# Tuning a nanobody against a Fictibacillus SCP-2 protein

The target is an SCP-2 sterol transfer family protein from Fictibacillus: MNWDQWVNDIQKTEFLRPLVGNEAAKVSTEGKTICFTFTNTITGKERSILLSGHDEELRLVCTGECTLSTLIKKGKLSFTGTYREQLKLDSLLYLARSEQSRPKEMV

The starting binder is a nanobody of 124 residues: QVQLVESGGGLVQAGGSLRLSCAASGFTNNYNPMGWYRQAPGKQRELVAAIFILGQADYGDSVKGRFTISRGNAKNTVYLQMNSLSVEDTAVYYCARERELGLDPDDSDENYYWGQGTQVTVSS

Modelled complex:
């Protein structure tokens, strides 16, 4: 998966917005770093976290072959968030990948 | 309308065990983290345990190794197995569900749906 396609797909998976409410998620990339930015649209407060590593490990997370938590524990990726934020991001990546493979009649 | 209903609280002797249950209804999905918070008189509400959709759990430091959170097969029910209870575990235990899946910059009460609470009292 190339990074531009992946970034675009994760932004499209804002299908979580009806389920999440006022939170907004934006994904951007620079080199081997992915920035996840969440905004509470009521308060305007932002939370940004960085995920860094080699292309292969980032691809493994994007393809669902590994969880984010596994690769961080092994020291293959670095992550600037708290442990709870790591678990939440793992959940979001899981749900985003599931929506990409969902049959079109689903909604 | 959404609802969280706790059960399983009560009086227990120190060293004993209790199992709490929380049933969620009226939510459009079961993706959001659910868990347990507790509040003793005069203290702030604190995290006891939270469980995420992939089955991972986060625990408060004071309960690690003694408490276990789990999620029922239907994903709308969570359980808290509490072992080796002590007087310091006496509190009202609240079931909680995060309102949104995204990250929030703080852990304010407005980010959760809350149950009514169930009293746990540990006697010496």
């Amino acid at each position: 998966m190339n990074w531009d396609q992946w970034v675009n797909d994760i932004q499209k998976t804002e299908f979580l917005r009806p389920l999440v409410g006022n939170e907004a998620a934006k994904v951007s990339t620079e080199g081997k770093t992915i920035c996840f930015t969440f905004t509470n649209t009521i308060t305007g407060k932002e939370r940004s976290i960085l995920l860094s590593g080699h292309d292969e490990e980032l691809r493994l997370v994007c393809t669902g072959e590994c969880t984010l938590s596994t690769l961080i524990k092994k020291g293959k990726l670095s992550f600037t968030g708290t442990y709870r934020e790591q678990l939440k991001l793992d959940s979001l990546l899981y749900l985003a990948r599931s929506e990409q493979s969902r049959p079109k009649e689903m909604v | 309308q959404v609802q969280l209903v706790e059960s399983g609280g009560g009086l227990v002797q120190a060293g004993g065990s209790l199992r709490l249950s929380c049933a969620a209804s009226g939510f459009t999905n079961n993706y959001n983290p659910m868990g347990w918070y507790r509040q003793a008189p005069g203290k702030q509400r604190e995290l006891v345990a939270a469980i995420f959709i992939l089955g991972q759990a986060d625990y408060g430091d004071s309960v690690k190794g003694r408490f276990t959170i789990s999620r029922g097969n239907a994903k709308n029910t969570v359980y808290l197995q509490m072992n080796s209870l002590s007087v310091e575990d006496t509190a009202v235990y609240y079931c909680a569900r995060e309102r949104e899946l995204g990250l929030d910059p703080d852990d304010s009460d407005e980010n959760y749906y809350w149950g009514q609470g169930t009293q746990v009292t540990v006697s010496s």

The site centres on the target's helical stretch from Y83 to L95, which mixes nonpolar and charged side chains, and extends to the regions around L19, E23 and F38. The nanobody reaches it with its three binding loops, CDR1, CDR2 and CDR3. Numbering runs sequentially along each chain and follows no antibody scheme.

All structures and binding changes here come from a model's predictions, and none is measured.

## 1. L54N+D104T+P105R

In the binder, L54 of CDR2 rests on target D90 and Y94. In CDR3, D104 hydrogen-bonds to target N40 close to the negative E23, and P105 leans on target K45. What happens with L54N+D104T+P105R?

Computed binding goes up, and this variant becomes the running best. N54 keeps the Y94 contact. T104 hydrogen-bonds to target E23 and K45 and fits against F38, T39 and N40, while R105 only grazes the surface. Binder D106 loses its salt bridge to K45. Relief of the repulsion with E23 may help, but this variant alone cannot divide the credit.

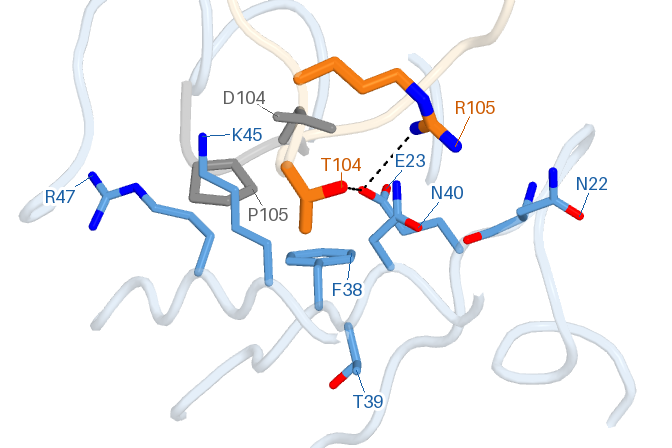
D104T+P105R near target E23, F38, N40 and K45, with old side chains in gray, new ones in orange and target residues in blue. Only one of the repeated predictions is pictured each time, with dashes for its possible hydrogen bonds; the description keeps to bonds found in a majority of the models.

## 2. Q56Y

Binder Q56, in CDR2, hydrogen-bonds to target S69 and D90 and lies against L87. How does Q56Y fare?

It scores below the running best. The tyrosine still meets S69 and L87, but its hydrogen bonds go to target T67 and T70. Glutamine's flexible amide seems better suited to linking S69 and D90.

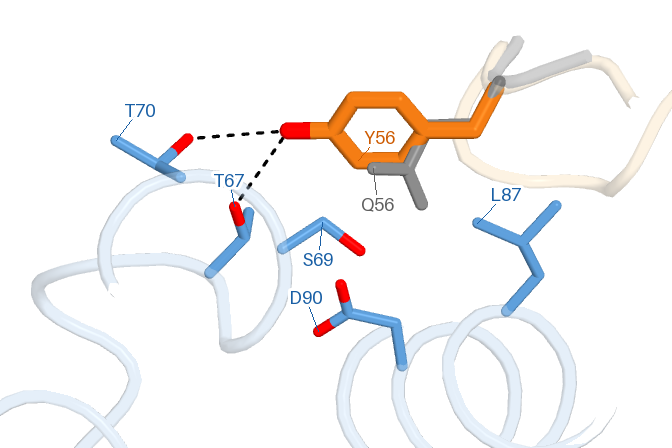
Q56Y with target T67, S69, T70, L87 and D90.

## 3. A50K

Binder A50, in CDR2, makes only glancing contact with target R84. What does A50K do?

The variant is far less likely to bind, by the model. No reliable placement emerges, so there are no new contacts to read. A long, positive side chain beside R84 could bring both crowding and repulsion.

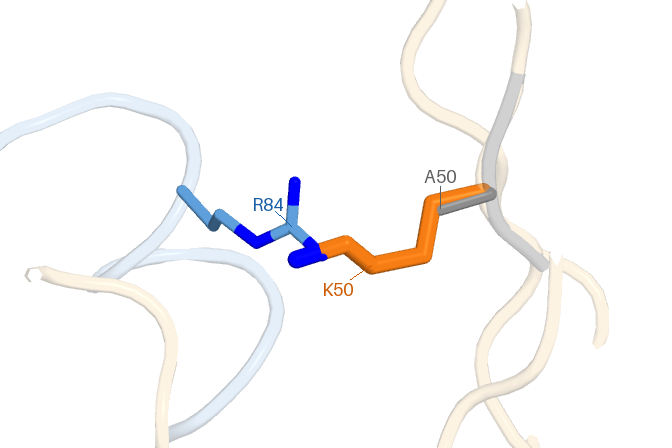
A50K near target R84, with the variant laid onto the earlier design's pose.

## 4. N29P+Y31F+G102L

In the binder's CDR1, N29 has no steady partner, while Y31 touches target L95 and hydrogen-bonds to target R102. The backbone of binder G102, in CDR3, bonds to target K88. What follows from N29P+Y31F+G102L?

Computed binding goes down sharply, and the model cannot settle on a pose. Proline restricts the backbone, phenylalanine lacks tyrosine's hydroxyl, and leucine adds bulk where glycine allows a tight turn. Any of these might be responsible.

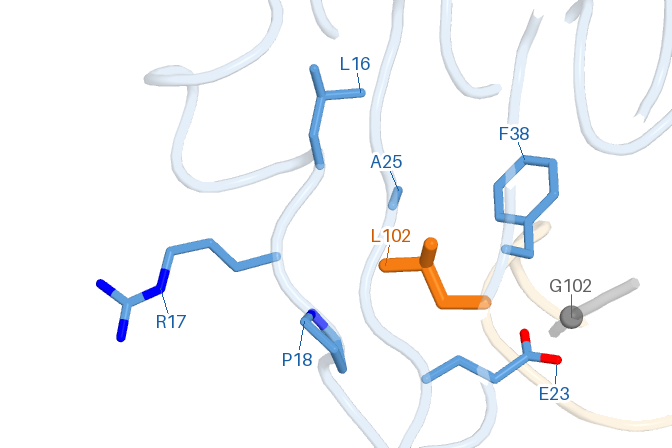
G102L with target L16, R17, P18, E23, A25 and F38.

## 5. N54L

Binder N54 sits against target Y94. What if N54L restores the starting residue?

The variant scores below the running best. Leucine touches target D90 again as well as Y94, but the pose shifts and binder L103 loses its backbone hydrogen bond to target E23. This reversal isolates a benefit of N54, perhaps because a polar amide is a better neighbour for the charged D90.

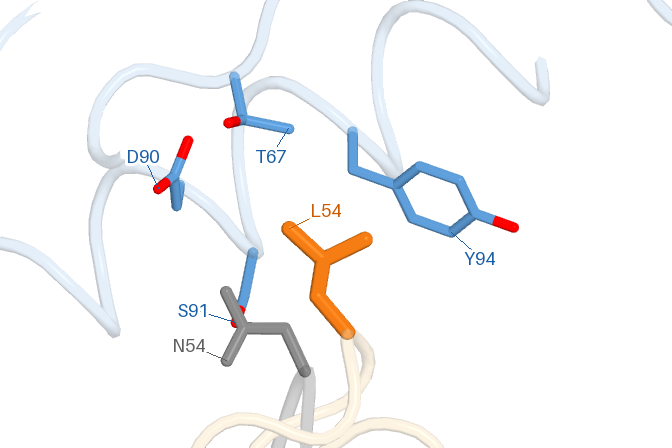
N54L with target T67, D90, S91 and Y94.

## 6. Y31D

Binder Y31 lays its ring on target L95 and hydrogen-bonds to target R102. What is the effect of Y31D?

Computed binding goes down a long way. Aspartate still reaches L95, but the bond to R102 disappears and the binder moves. A short, charged side chain is probably a poor substitute for a ring against leucine.

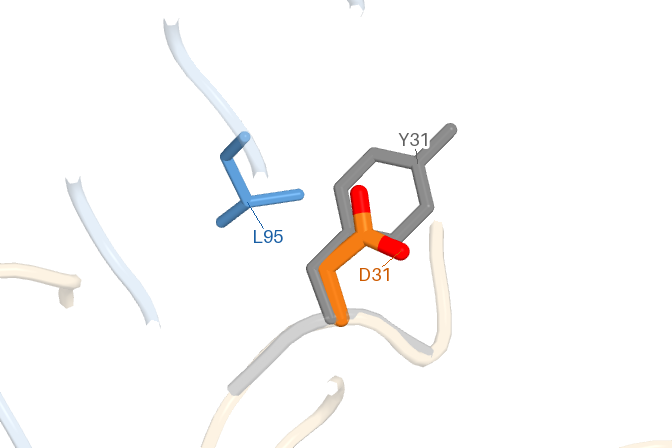
Y31D beside target L95, with the old binder laid onto the new pose.

## 7. L103F

Binder L103, in CDR3, nestles among target F38, E85 and K88, with a backbone hydrogen bond to E23. How does L103F compare?

It scores above the running best and is carried forward. Phenylalanine keeps those contacts and also reaches target R47, I49 and L89. The larger ring appears to fill more of a pocket formed by nonpolar residues and the carbon stems of charged ones.

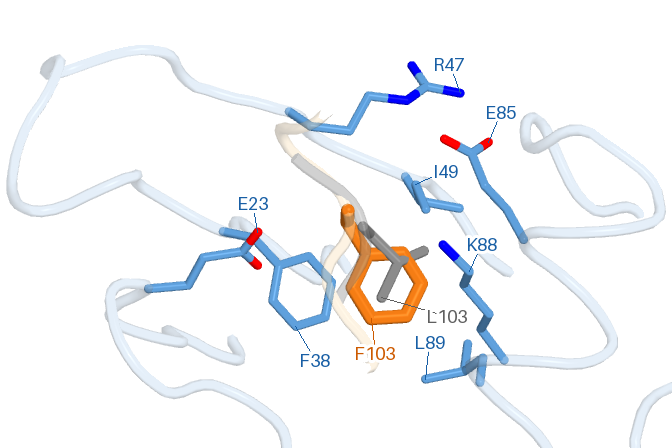
L103F among target F38, R47, I49, E85, K88 and L89.

## 8. L101F

Nearby in CDR3, binder L101 leans on target K88. What comes of L101F?

The variant is more likely to bind, by the model, and becomes the running best. F101 contacts target P18, L19, K88, S91 and L92 and forms a backbone hydrogen bond to N22. Binder Y31 also gains a hydrogen bond to target R17. The ring likely helps by spanning the surface between two helical segments of the target.

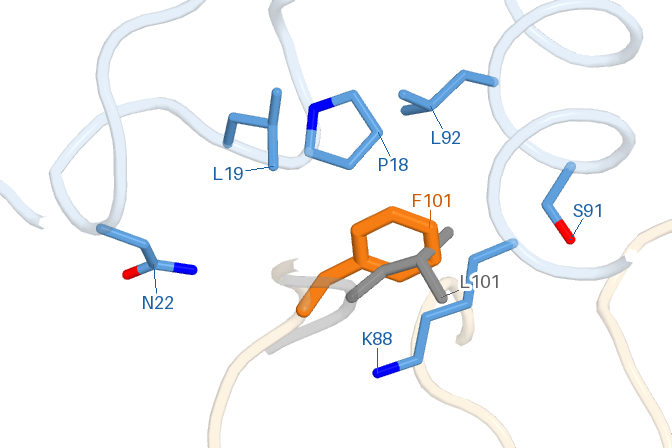
L101F among target P18, L19, N22, K88, S91 and L92.

## 9. F101L+F103L+T104Y

Binder F101 lies between target P18 and L92, F103 occupies the pocket by target F38, and T104 hydrogen-bonds to target E23 and N40. What does F101L+F103L+T104Y bring?

It scores far below the running best. The pose shifts, both leucines cover less of the target, and Y104 merely brushes E23. Smaller nonpolar anchors and the loss of threonine's bonds could both contribute.

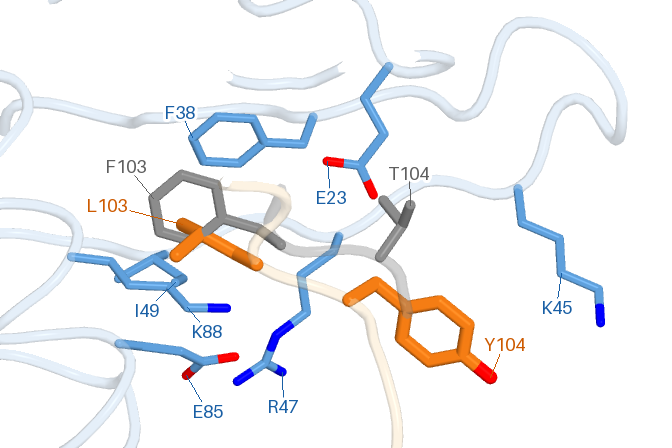
F103L+T104Y with target E23, F38, R47, I49, E85 and K88.

## 10. F101R

Binder F101 touches the target's nonpolar P18, L19 and L92, along with K88 and S91. How does this patch respond to F101R?

Computed binding goes down steeply. Arginine gives up the ring's contacts and ends up close to target R84 and K88. Both are positive, so repulsion probably compounds the lost packing.

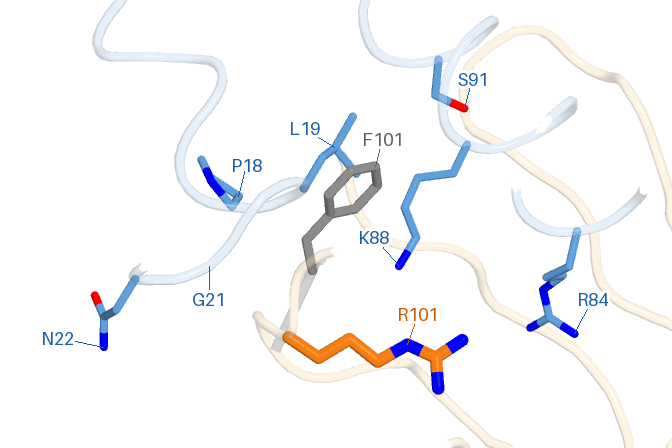
F101R with target P18, L19, R84, K88 and S91.

## 11. I53N

Binder I53, in CDR2, rests against target S91, Y94 and L95. What happens with I53N?

By the model, this variant is much less likely to bind. Of those partners, asparagine retains only L95. Position 53 seems to need a nonpolar side chain against Y94 and L95, even though asparagine suits position 54 next door.

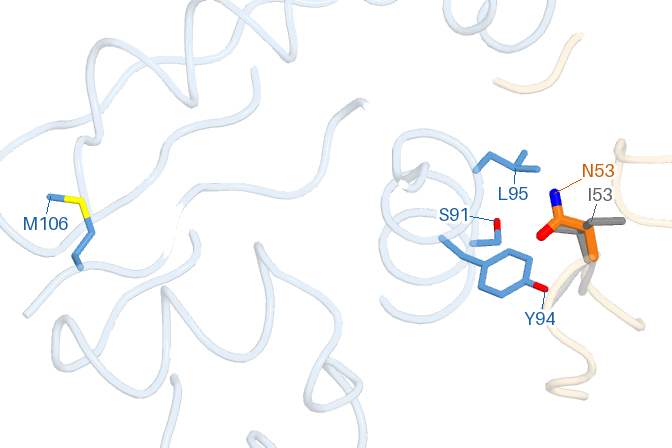
I53N beside target S91, Y94, L95 and M106.

## 12. Y31W

Binder Y31 now touches target R17, P18 and L95 and hydrogen-bonds to R17. Where does Y31W land?

It scores about level with the running best, and tyrosine stays. Tryptophan covers the same residues without the hydrogen bond. Taken with Y31D, this suggests that a broad aromatic face matters more here than the hydroxyl.

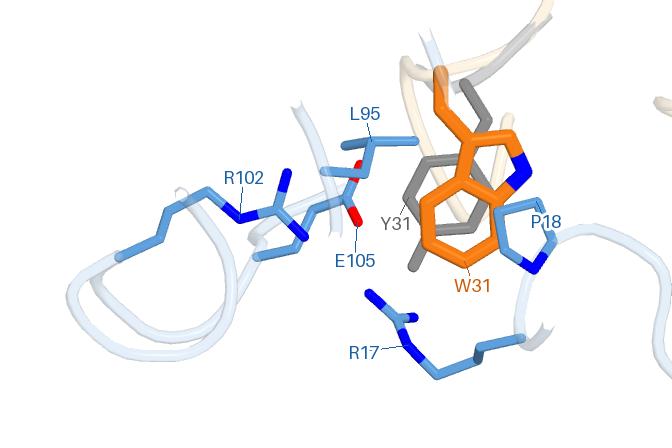
Y31W with target R17, P18, L95, R102 and E105.

## 13. F52W+A57W+F101L

In the binder's CDR2, F52 lies on target L87 and K88, and A57 skims target Y83 and L87. Binder F101 covers the patch around target L19. What is the result of F52W+A57W+F101L?

Computed binding goes down markedly. W52 adds a contact with target R84, W57 stays at the margin, and L101 loses target P18 and S91 while making backbone bonds to L19 and V20. Variant 8 suggests that losing F101 explains some of the drop, but the tryptophans' share is unknown.

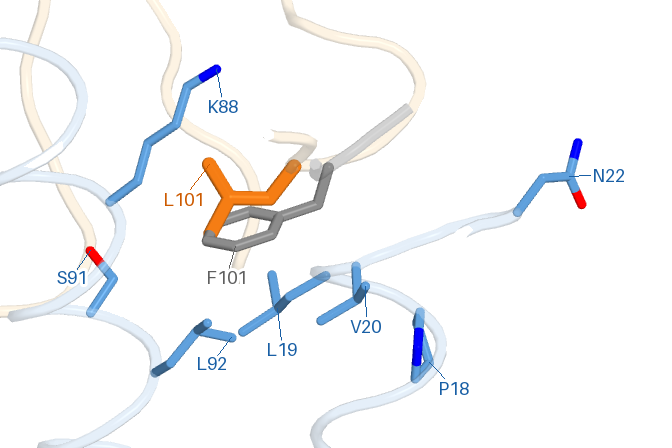
F101L with target P18, L19, V20, K88, S91 and L92.

## 14. Y31D+F52V+F103I

Binder Y31 meets target R17, P18 and L95, F52 meets target L87 and K88, and F103 sits in the pocket. How does Y31D+F52V+F103I perform?

It scores far below the running best. D31 keeps only L95, V52 trades K88 for target S91, and I103 no longer reaches target L19, R47 or I49. Lost aromatic surface is a plausible cause. Y31D is costly alone in an earlier design, so this variant says little about V52.

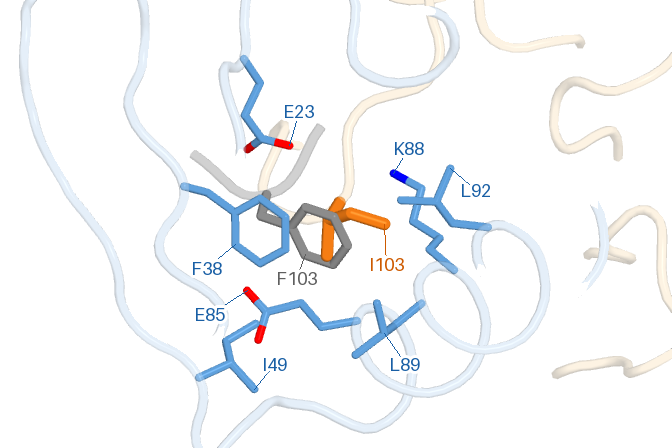
F103I among target F38, I49, E85, K88, L89 and L92.

## 15. E100G+F103L+T104Y

In CDR3, binder E100 touches target N22, F103 reaches across target F38, K88 and L92, and T104 bonds to target E23 and N40. What about E100G+F103L+T104Y?

The variant is far less likely to bind, by the model. In a shifted pose, G100 and Y104 hardly meet the target, and L103 lacks the backbone bond to E23. Both variants containing F103L+T104Y move the binder, hinting that this pair fits poorly, though T104Y is never tested alone.

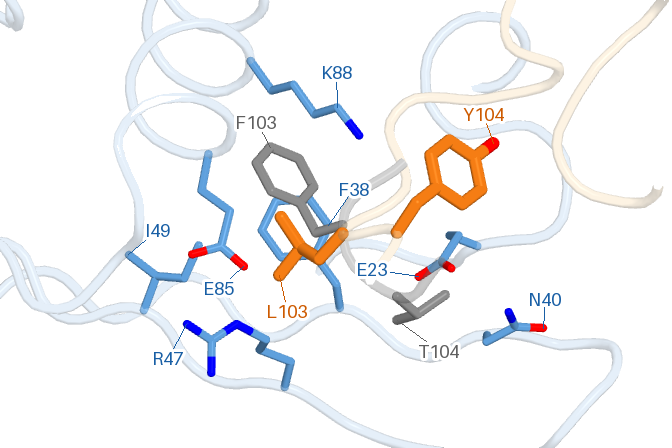
F103L+T104Y with target E23, F38, N40, R47, I49 and E85.

## 16. F103V

The ring of binder F103 contacts target L19, F38, R47, I49, E85, K88 and L92. What does F103V do?

Computed binding goes down. Valine preserves the backbone bond to target E23 and some of the packing, but falls short of L19, R47 and I49. Like leucine, it seems to offer suitable chemistry with too little reach.

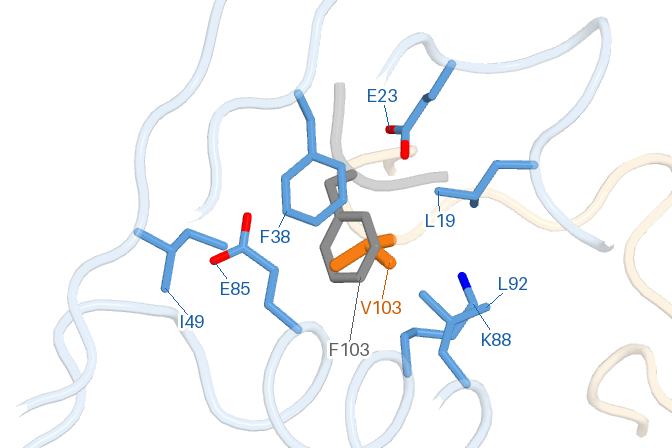
F103V among target L19, E23, F38, I49, E85, K88 and L92.

## 17. F103D

Binder F103 has both the nonpolar F38 and the charged R47, E85 and K88 among its target neighbours. How does F103D fare?

It scores far below the running best. The pocket contacts vanish, leaving aspartate with a backbone hydrogen bond to K88. Burying a carboxylate beside F38 and E85 is probably costly despite the positive residues nearby, which would explain a larger drop than with valine.

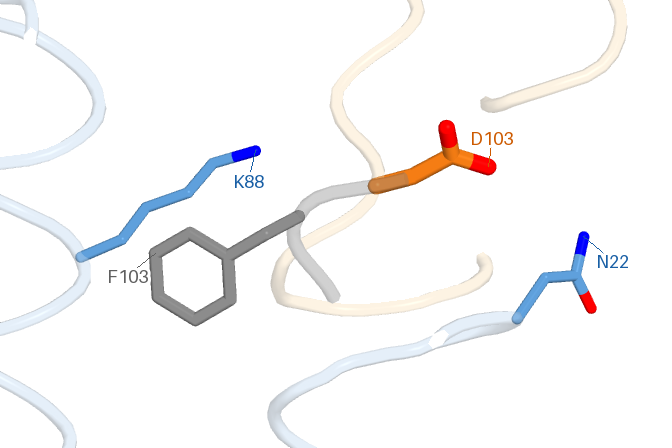
F103D near target N22 and K88, with the old binder laid onto the new pose.

## 18. A57L

Binder A57 just brushes target Y83 and L87. What follows from A57L?

Computed binding is essentially unchanged, and alanine stays. Leucine makes the same faint contact, so this position probably lies at the rim, where extra nonpolar bulk finds little to grip.

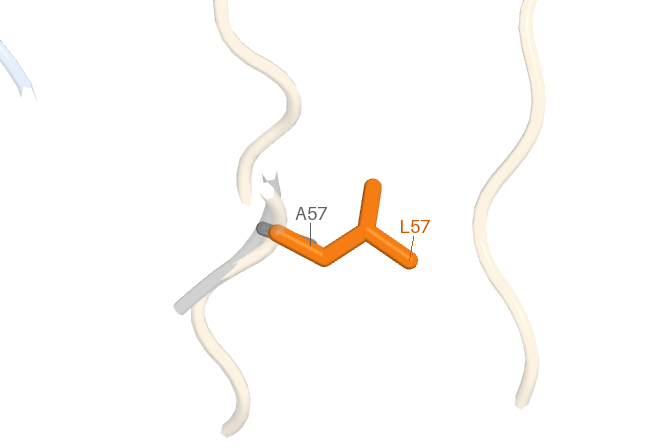
A57L, with no target residue close enough to be drawn.

## 19. F101D

Binder F101 spans target P18, L19, S91 and L92 and touches the positive K88. What is the effect of F101D?

The model makes this variant far less likely to bind. Aspartate forms no salt bridge with K88 and only grazes target E23. Since arginine also does badly, the patch appears to favor nonpolar surface over either charge.

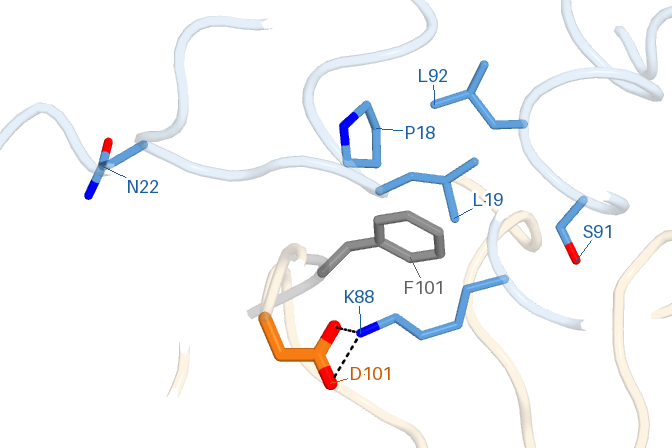
F101D with target P18, L19, N22, K88, S91 and L92.

## The overall best design

Variant 8 is the overall best and scores far above the start, with a confidently predicted interface. It carries L54N+L101F+L103F+D104T+P105R.

Its sequence is: QVQLVESGGGLVQAGGSLRLSCAASGFTNNYNPMGWYRQAPGKQRELVAAIFINGQADYGDSVKGRFTISRGNAKNTVYLQMNSLSVEDTAVYYCAREREFGFTRDDSDENYYWGQGTQVTVSS

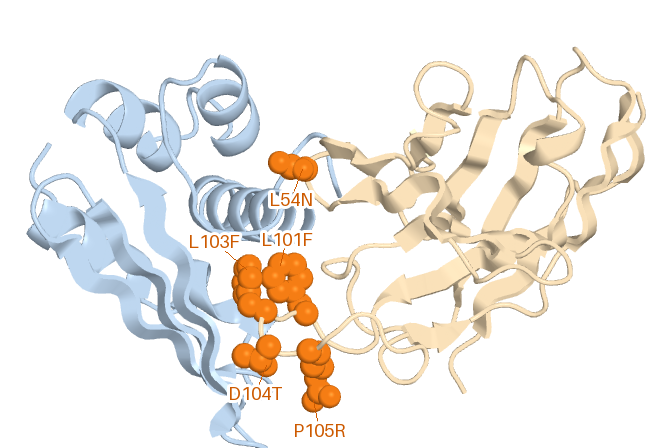
The whole final complex, with the target in pale blue, the binder in pale orange and the side chains that differ from the start as orange spheres.

## What this target wants from a binder

The predictions favor two aromatic anchors in the binder's CDR3. F101 bridges target P18 and L19 to K88, S91 and L92, while F103 fills the pocket around target F38, I49 and E85. Phenylalanine outscores leucine at both positions. Around them, the best design keeps binder G102 bonded to target K88, T104 bonded to target E23 and N40, and E98 paired with target R84 and K88, although no variant isolates these contributions.

In the other loops, the model favors an aromatic residue at binder position 31, the nonpolar I53 against target Y94 and L95, and the polar amides N54 and Q56. Position 57 accepts alanine or leucine.

The predictions argue against either charge at binder position 101, a smaller or acidic residue at 103, aspartate at 31, asparagine at 53, leucine at 54, tyrosine at 56, and lysine at 50 beside target R84.